Nanobody design against a Chlamydiota acylphosphatase

The starting design is a 117-residue nanobody that sits against a mostly helical face of an acylphosphatase from Chlamydiota. All structures and binding outcomes here are computed, not measured.

Target sequence: MHDEATYFLFRGRVQGVFFRATAKEIADRAGIKGFVRNLPGGEVELLAQGTQAQRAKLEKELLSAFCCTLVKKESRPLERSFDGFKIEF

Starting nanobody: EVQLVESGGGLVQPGGSLRLSCAASGGPISSSPMGWFRQAPGKEREFVAAIVFKIGLLAYADSVKGRFTISADNSKNTAYLQMNSLKPEDTAVYYCAKLTPSGGLDWGQGTLVTVSS

Folding the sequences together gives this model.
Amino acid sequence: MHDEATYFLFRGRVQGVFFRATAKEIADRAGIKGFVRNLPGGEVELLAQGTQAQRAKLEKELLSAFCCTLVKKESRPLERSFDGFKIEF
Amino acid sequence: EVQLVESGGGLVQPGGSLRLSCAASGGPISSSPMGWFRQAPGKEREFVAAIVFKIGLLAYADSVKGRFTISADNSKNTAYLQMNSLKPEDTAVYYCAKLTPSGGLDWGQGTLVTVSS
């Protein structure tokens, strides 16, 4: 059994760099792998590979720190390995 | 609306240090995330550092980790950026910014930092 990744889609006041920098710092400290990226149209996607507890903590802290809405949360199988957590463009 | 005023910029030699200040008025600095950005001539504004008070988190751009430290003094309603081991590539106008309740940013007017021999 491999750990699953969780895909998050955030909407609201999220495309400022504060959101992405915060996500990366939380992920780096917890050992979460994956990425965060702005999408056209104002949403932010985030893929978190880690334990369920790590992924849940990331979600909780981002929602707590920013006034935003989580509009999608999906479990996904690991399709590739990530080398740490990155802000993508 | 929170007003932000930066200070502390100037000319410094490579390897030197500067401390930038960002004084806030119109509301407490701890009410939302805030941080520092910079813009070098001919380049886009880039993130430098942030403080996220609600979760007690400091974040840094990879290019400044270990050299720059963001902090705040709530009693003075002021955030700081301590910049050590400065390099010529750190030359930029530095802006303080704070997340607004409406989701935008309040910006300061900027303070110029020049790192040159």

Numbering runs sequentially along each chain, not by an antibody scheme. The binder's Pro33, Phe37, Phe47, Ala50, Leu99 and Leu105 gather around target Phe18. In CDR2, Val52, Leu57 and Ala59 lie along the target helix spanning Ala21 to Ile26, while Lys54 and Ile55 meet target Ser64 and Ala65. Binder Lys65 pairs with target Glu25 and Asp28, and the backbone of binder Pro101 hydrogen-bonds to Arg13 in a target loop. Each trial modifies the best design so far, called the reference.

Trial 1 combines G35S, K54R and L99R, and the variant is predicted to associate far less readily than the reference. Gly35 and Leu99 both border target Phe18 in the reference, so added bulk and charge may disturb that nonpolar patch. The variant cannot be placed reliably, and no single replacement can be blamed.

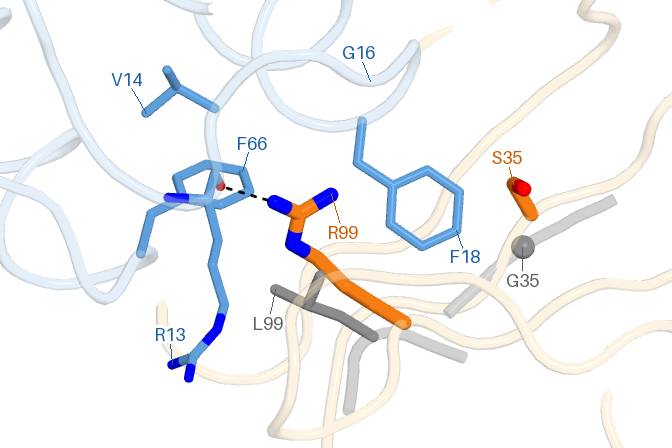
L99R and G35S, with old side chains gray and new ones orange, near target Arg13, Phe18 and Phe66 in blue. Each close-up shows one of several predicted models, with close polar atoms joined by dashes; some don't hold up in repeat predictions, and the text doesn't count them.

After L57S in trial 2, the binder is expected to bind more loosely. Leucine rests against target Thr22, Glu25 and Ile26, whereas serine only grazes Thr22 and Glu25. Binder Ala59 and Lys65 also lose hold of Glu25. Covering this helix seems to require a larger nonpolar side chain.

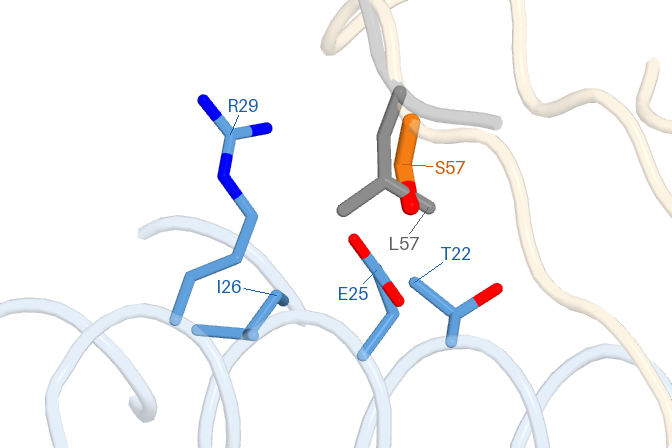
L57S beside target Thr22, Glu25, Ile26 and Arg29.

In trial 3, the variant with V52D, A97T and L99I is predicted to perform far worse than the reference. Val52 originally meets target Thr22, and the two CDR3 positions lie near target Phe18. Burying an aspartate could be costly, but no dependable complex emerges to separate the causes.

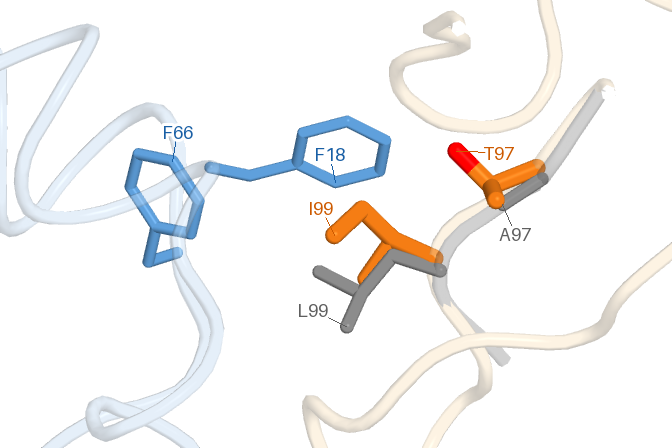
L99I and A97T, overlaid on the earlier design's pose, near target Phe18 and Phe66.

Trial 4 introduces I55K, and modelled association is far poorer. Isoleucine lies against target Ala65, while the lysine variant has no trustworthy placement. A long, charged side chain probably suits this small nonpolar surface badly.

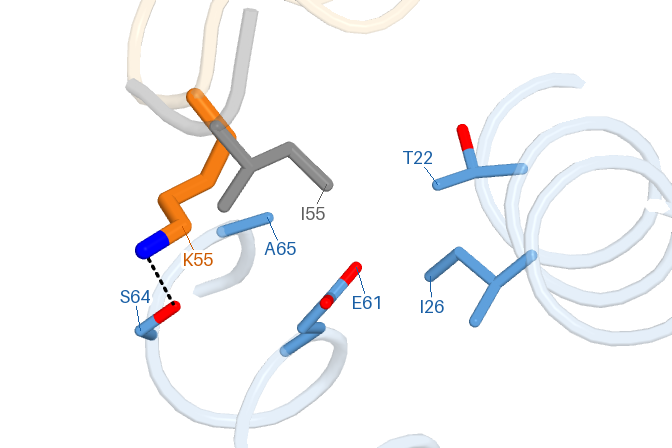
I55K among target Thr22, Ile26, Glu61, Ser64 and Ala65.

With G35K, K54N and P101N in trial 5, predicted binding is much looser. In the reference, Gly35 brushes target Phe18, and Lys54 and Pro101 hydrogen-bond to target Ser64 and Arg13. The variant's contacts are uncertain. Crowding of Phe18 by the new lysine is plausible but not isolated.

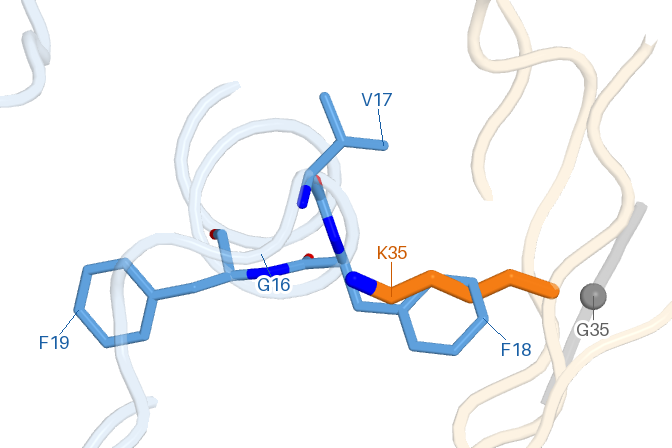
G35K, overlaid on the earlier design's pose, near target Gly16, Val17, Phe18 and Phe19.

The L99N variant of trial 6 is computed to perform on par with the reference. Asparagine keeps the contact with target Phe18 and gives up the one with Phe66, which suggests that this position need not be hydrophobic. The starting design remains the reference.

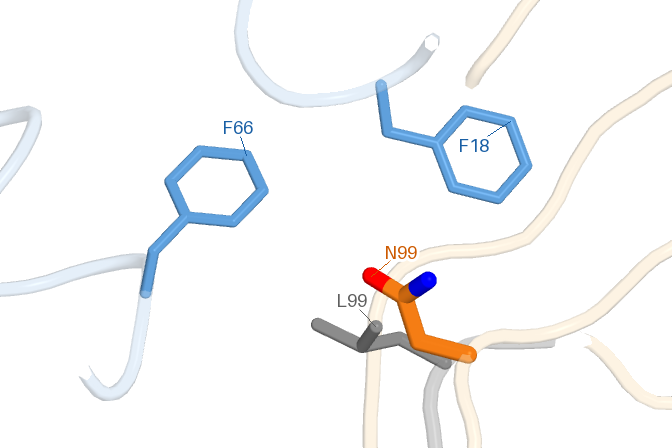
L99N beside target Phe18 and Phe66.

Trial 7 makes S32D, and the variant is predicted to associate more readily. Serine in this CDR1 position has no lasting partner, but aspartate forms a salt bridge with target Arg13. That arginine also gains contact with binder Leu99 and trades its backbone hydrogen bond from binder Pro101 to Thr100. Better engagement of Arg13 appears to outweigh the lost bridge between binder Lys65 and target Glu25. S32D is carried forward.

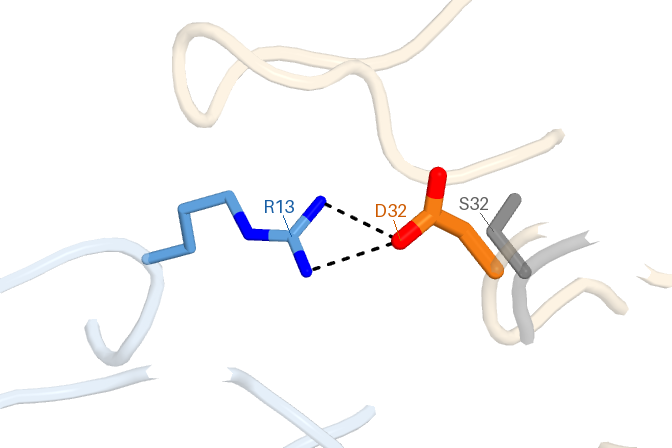
S32D beside target Arg13.

After S102H in trial 8, the binder is expected to bind as before. Either side chain only skims target Arg13, so the ring seems to add nothing to this part of CDR3. Serine stays.

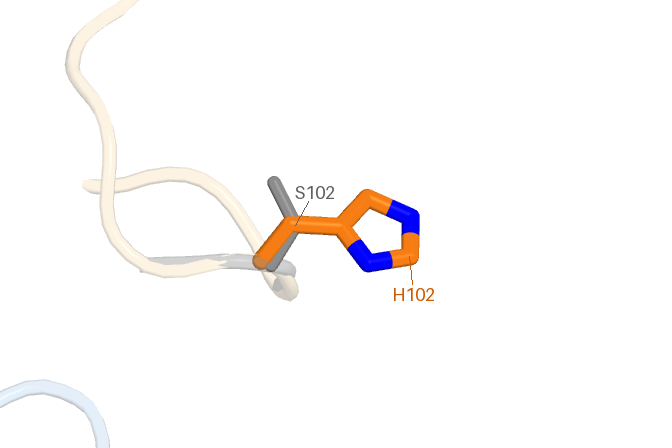
S102H, with no target residue near enough to draw.

In trial 9, the V52R variant performs far worse in the prediction. Valine fits against target Thr22, and with arginine no reliable complex is found. The likely difficulty is fitting a large, charged group so close to the helix.

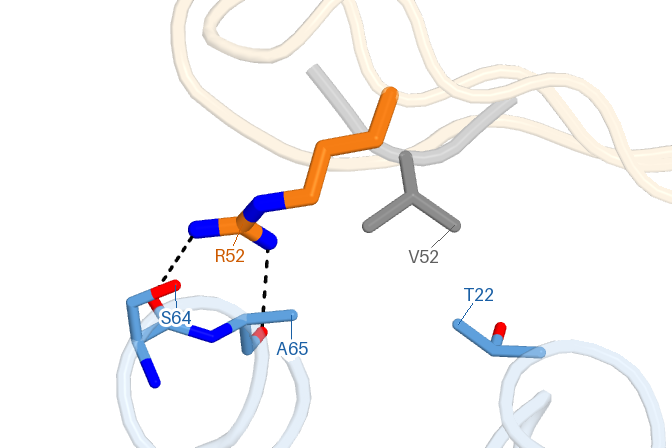
V52R near target Thr22, Ser64 and Ala65.

Trial 10 joins P28L, D32G and L57I, giving a variant modelled to associate about as readily as the reference. Position 28 has no steady contact either way. Gly32 gives up the salt bridge to target Arg13, and Ile57 exchanges target Thr22 for Arg29. Meanwhile, binder Lys65 regains target Glu25, and binder Leu99 and Leu105 reach target Val17. Gains and losses may cancel, and the reference is unchanged.

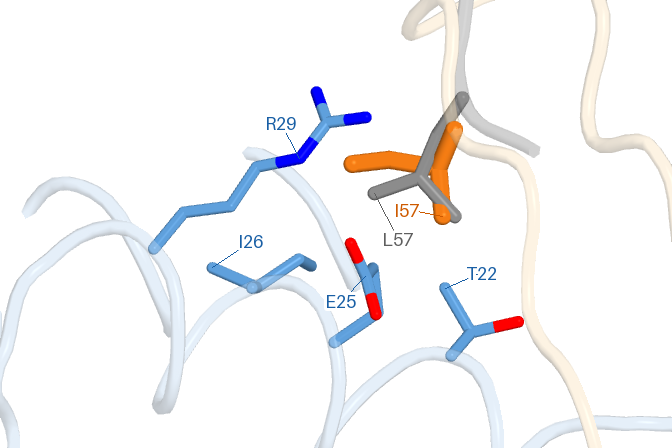
L57I beside target Thr22, Glu25, Ile26 and Arg29.

After I55T in trial 11, the binder is predicted to bind much more loosely. Isoleucine contacts target Glu61 and Ala65, whereas threonine meets Ser64 and Ala65. Binder Val52 leaves target Thr22, and binder Asp62 comes close to the like-charged target Asp28. Together with I55K, this suggests that a nonpolar side chain here seats CDR2.

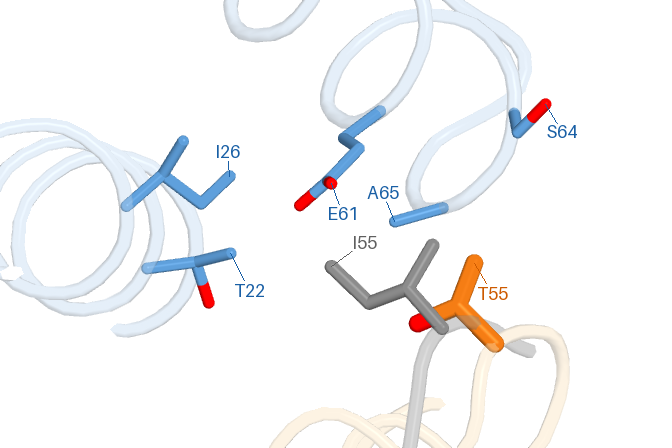
I55T among target Thr22, Ile26, Glu61, Ser64 and Ala65.

The K54R variant of trial 12 is expected to perform on par with the reference. Arginine keeps the contact with target Ala65 and hydrogen-bonds to the backbone of target Ser64, while the backbone of binder Leu58 bonds to target Arg29. These bonds may do little more than replace bonds to water. Lysine stays.

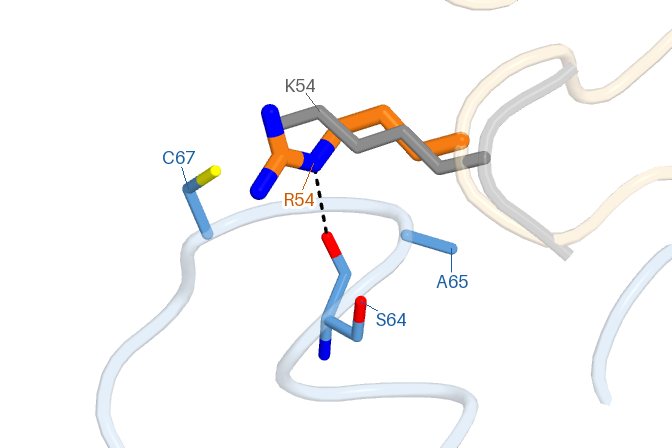
K54R near target Ser64, Ala65 and Cys67.

Trial 13 introduces L58T, and the variant is computed to associate more readily. Leucine only brushes target Glu25 and Arg29. Threonine makes a backbone hydrogen bond to Arg29, and binder Val52 gains target Ala65. A similar bond brings no benefit in trial 12, so a subtle reseating of CDR2 may matter more than the bond itself. L58T joins S32D in the reference.

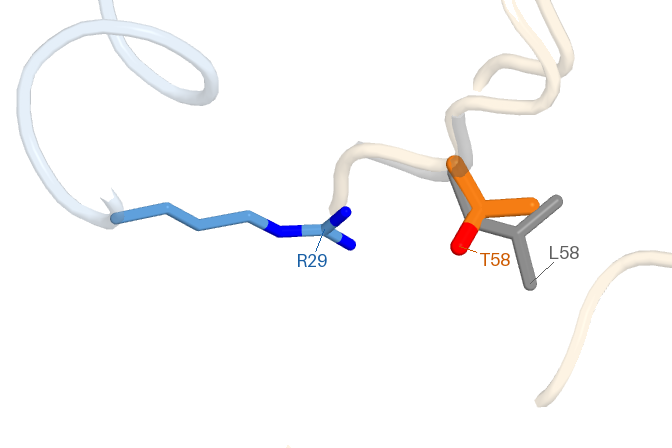
L58T beside target Arg29.

With L57I alone in trial 14, predicted binding is about the same. Isoleucine keeps target Glu25 and reaches Arg29 in place of Thr22 and Ile26, and the hydrogen bond from binder Thr58 is lost. Either branched side chain apparently covers the helix adequately. The reference stands.

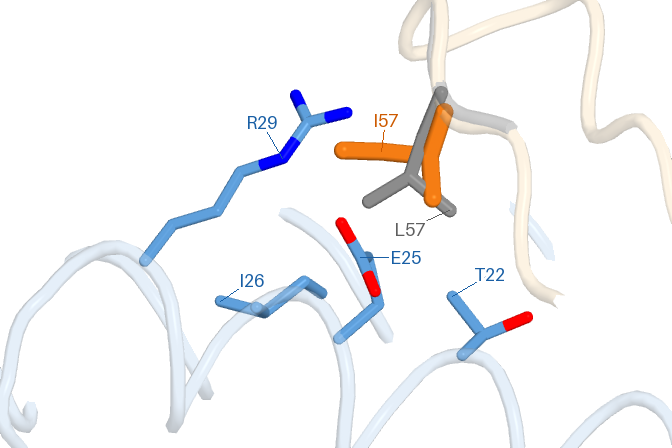
L57I near target Thr22, Glu25, Ile26 and Arg29.

In trial 15, the G56S variant is modelled to perform as well as the reference, which it does not displace. Neither residue holds a steady contact with the target. The bond from binder Thr58 to target Arg29 disappears again, a further sign that it is dispensable.

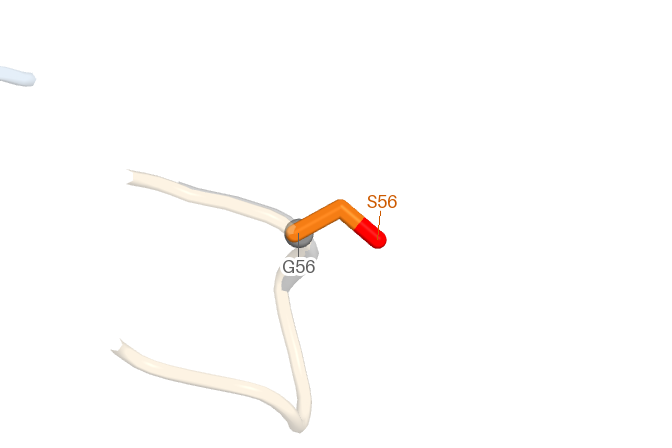
G56S, with no target residue within drawing range.

Trial 16 makes L105K, and the variant is predicted to associate as readily as the reference. Lysine lies against target Phe18 as leucine does, presumably using its hydrocarbon stem while the charge remains in water. Leucine stays.

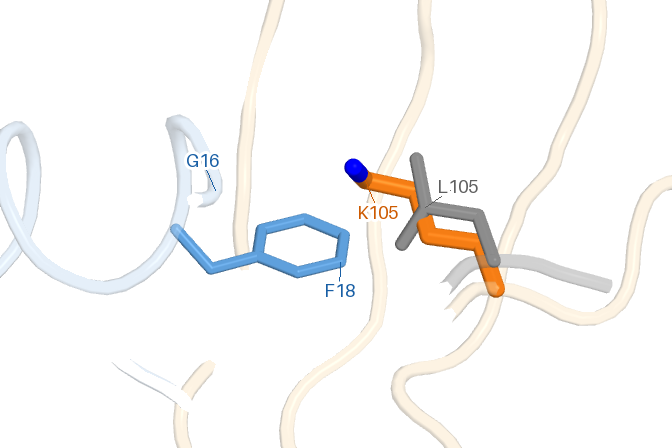
L105K beside target Gly16 and Phe18.

After A50V, G56S and L57I in trial 17, the binder is expected to bind tighter. Valine takes over alanine's contact with target Phe18, offering more nonpolar surface, while binder Pro33 loses touch with that ring. Ser56 grazes target Arg29, and Ile57 again favors target Glu25 and Arg29. G56S and L57I are each neutral alone, which points toward A50V, but it is not tested separately and the combination may be needed. All three are carried forward.

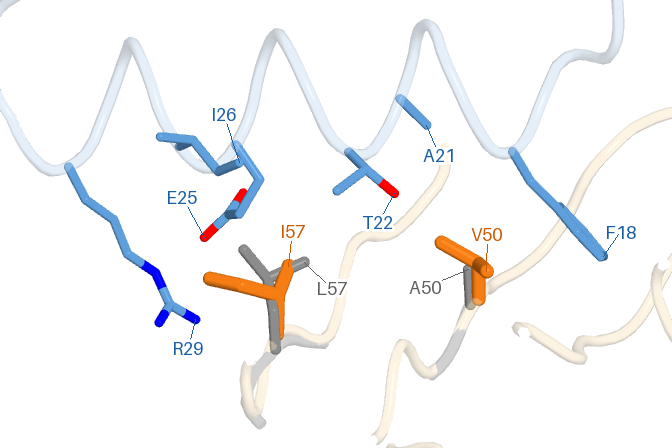
L57I and A50V near target Phe18, Ala21, Thr22, Glu25, Ile26 and Arg29.

In trial 18, the variant with D32Q, I57L and G103A is predicted to perform worse than the reference. Glutamine loses the salt bridge to target Arg13, Leu57 recovers target Thr22 and Ile26, and position 103 remains at the fringe of Arg13. Binder Phe37 and Phe47 lose target Val17, and binder Val52 loses Thr22. The missing charge may contribute, but trial 10 tolerates that loss, so it is unlikely to be the whole explanation.

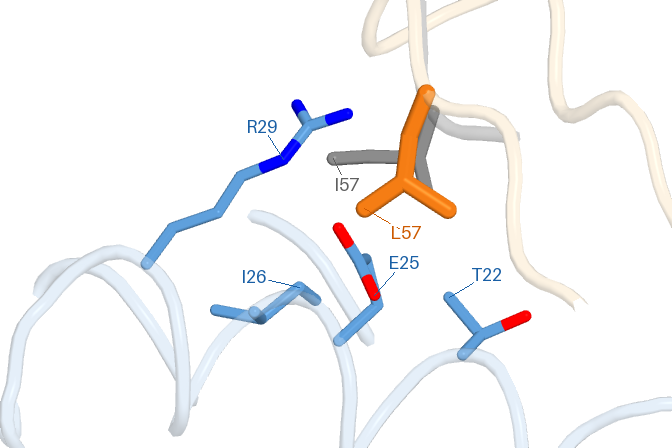
I57L beside target Thr22, Glu25, Ile26 and Arg29.

The best design is that of trial 17, carrying S32D, A50V, G56S, L57I and L58T. It is predicted to bind far better than the starting design, and its interface is modelled with confidence.

Final nanobody: EVQLVESGGGLVQPGGSLRLSCAASGGPISSDPMGWFRQAPGKEREFVAVIVFKISITAYADSVKGRFTISADNSKNTAYLQMNSLKPEDTAVYYCAKLTPSGGLDWGQGTLVTVSS

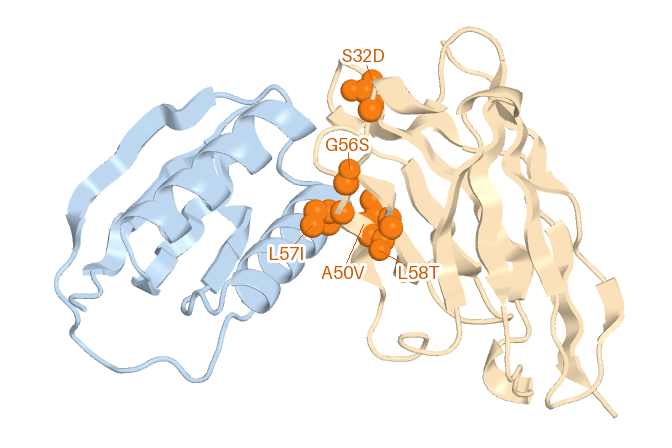
The final complex, with the target pale blue, the binder pale orange and side chains that differ from the start as orange spheres.

The predictions favor a binder that surrounds target Val17 and Phe18 with nonpolar side chains, here Phe37, Phe47, Val50 and Leu105, while Pro33 and Leu99 cover target Phe66. Along the helices, they favor valine at binder position 52, isoleucine at 55, leucine or isoleucine at 57, and threonine over leucine at 58. Aspartate at 32 complements target Arg13, although other contacts may compensate for its absence. There is latitude for arginine at 54, asparagine at 99, histidine at 102 and lysine at 105. The clearest things to avoid are arginine at 52, lysine or threonine at 55, and serine at 57. Enlarging binder Gly35 is also suspect, though that evidence comes only from combined replacements.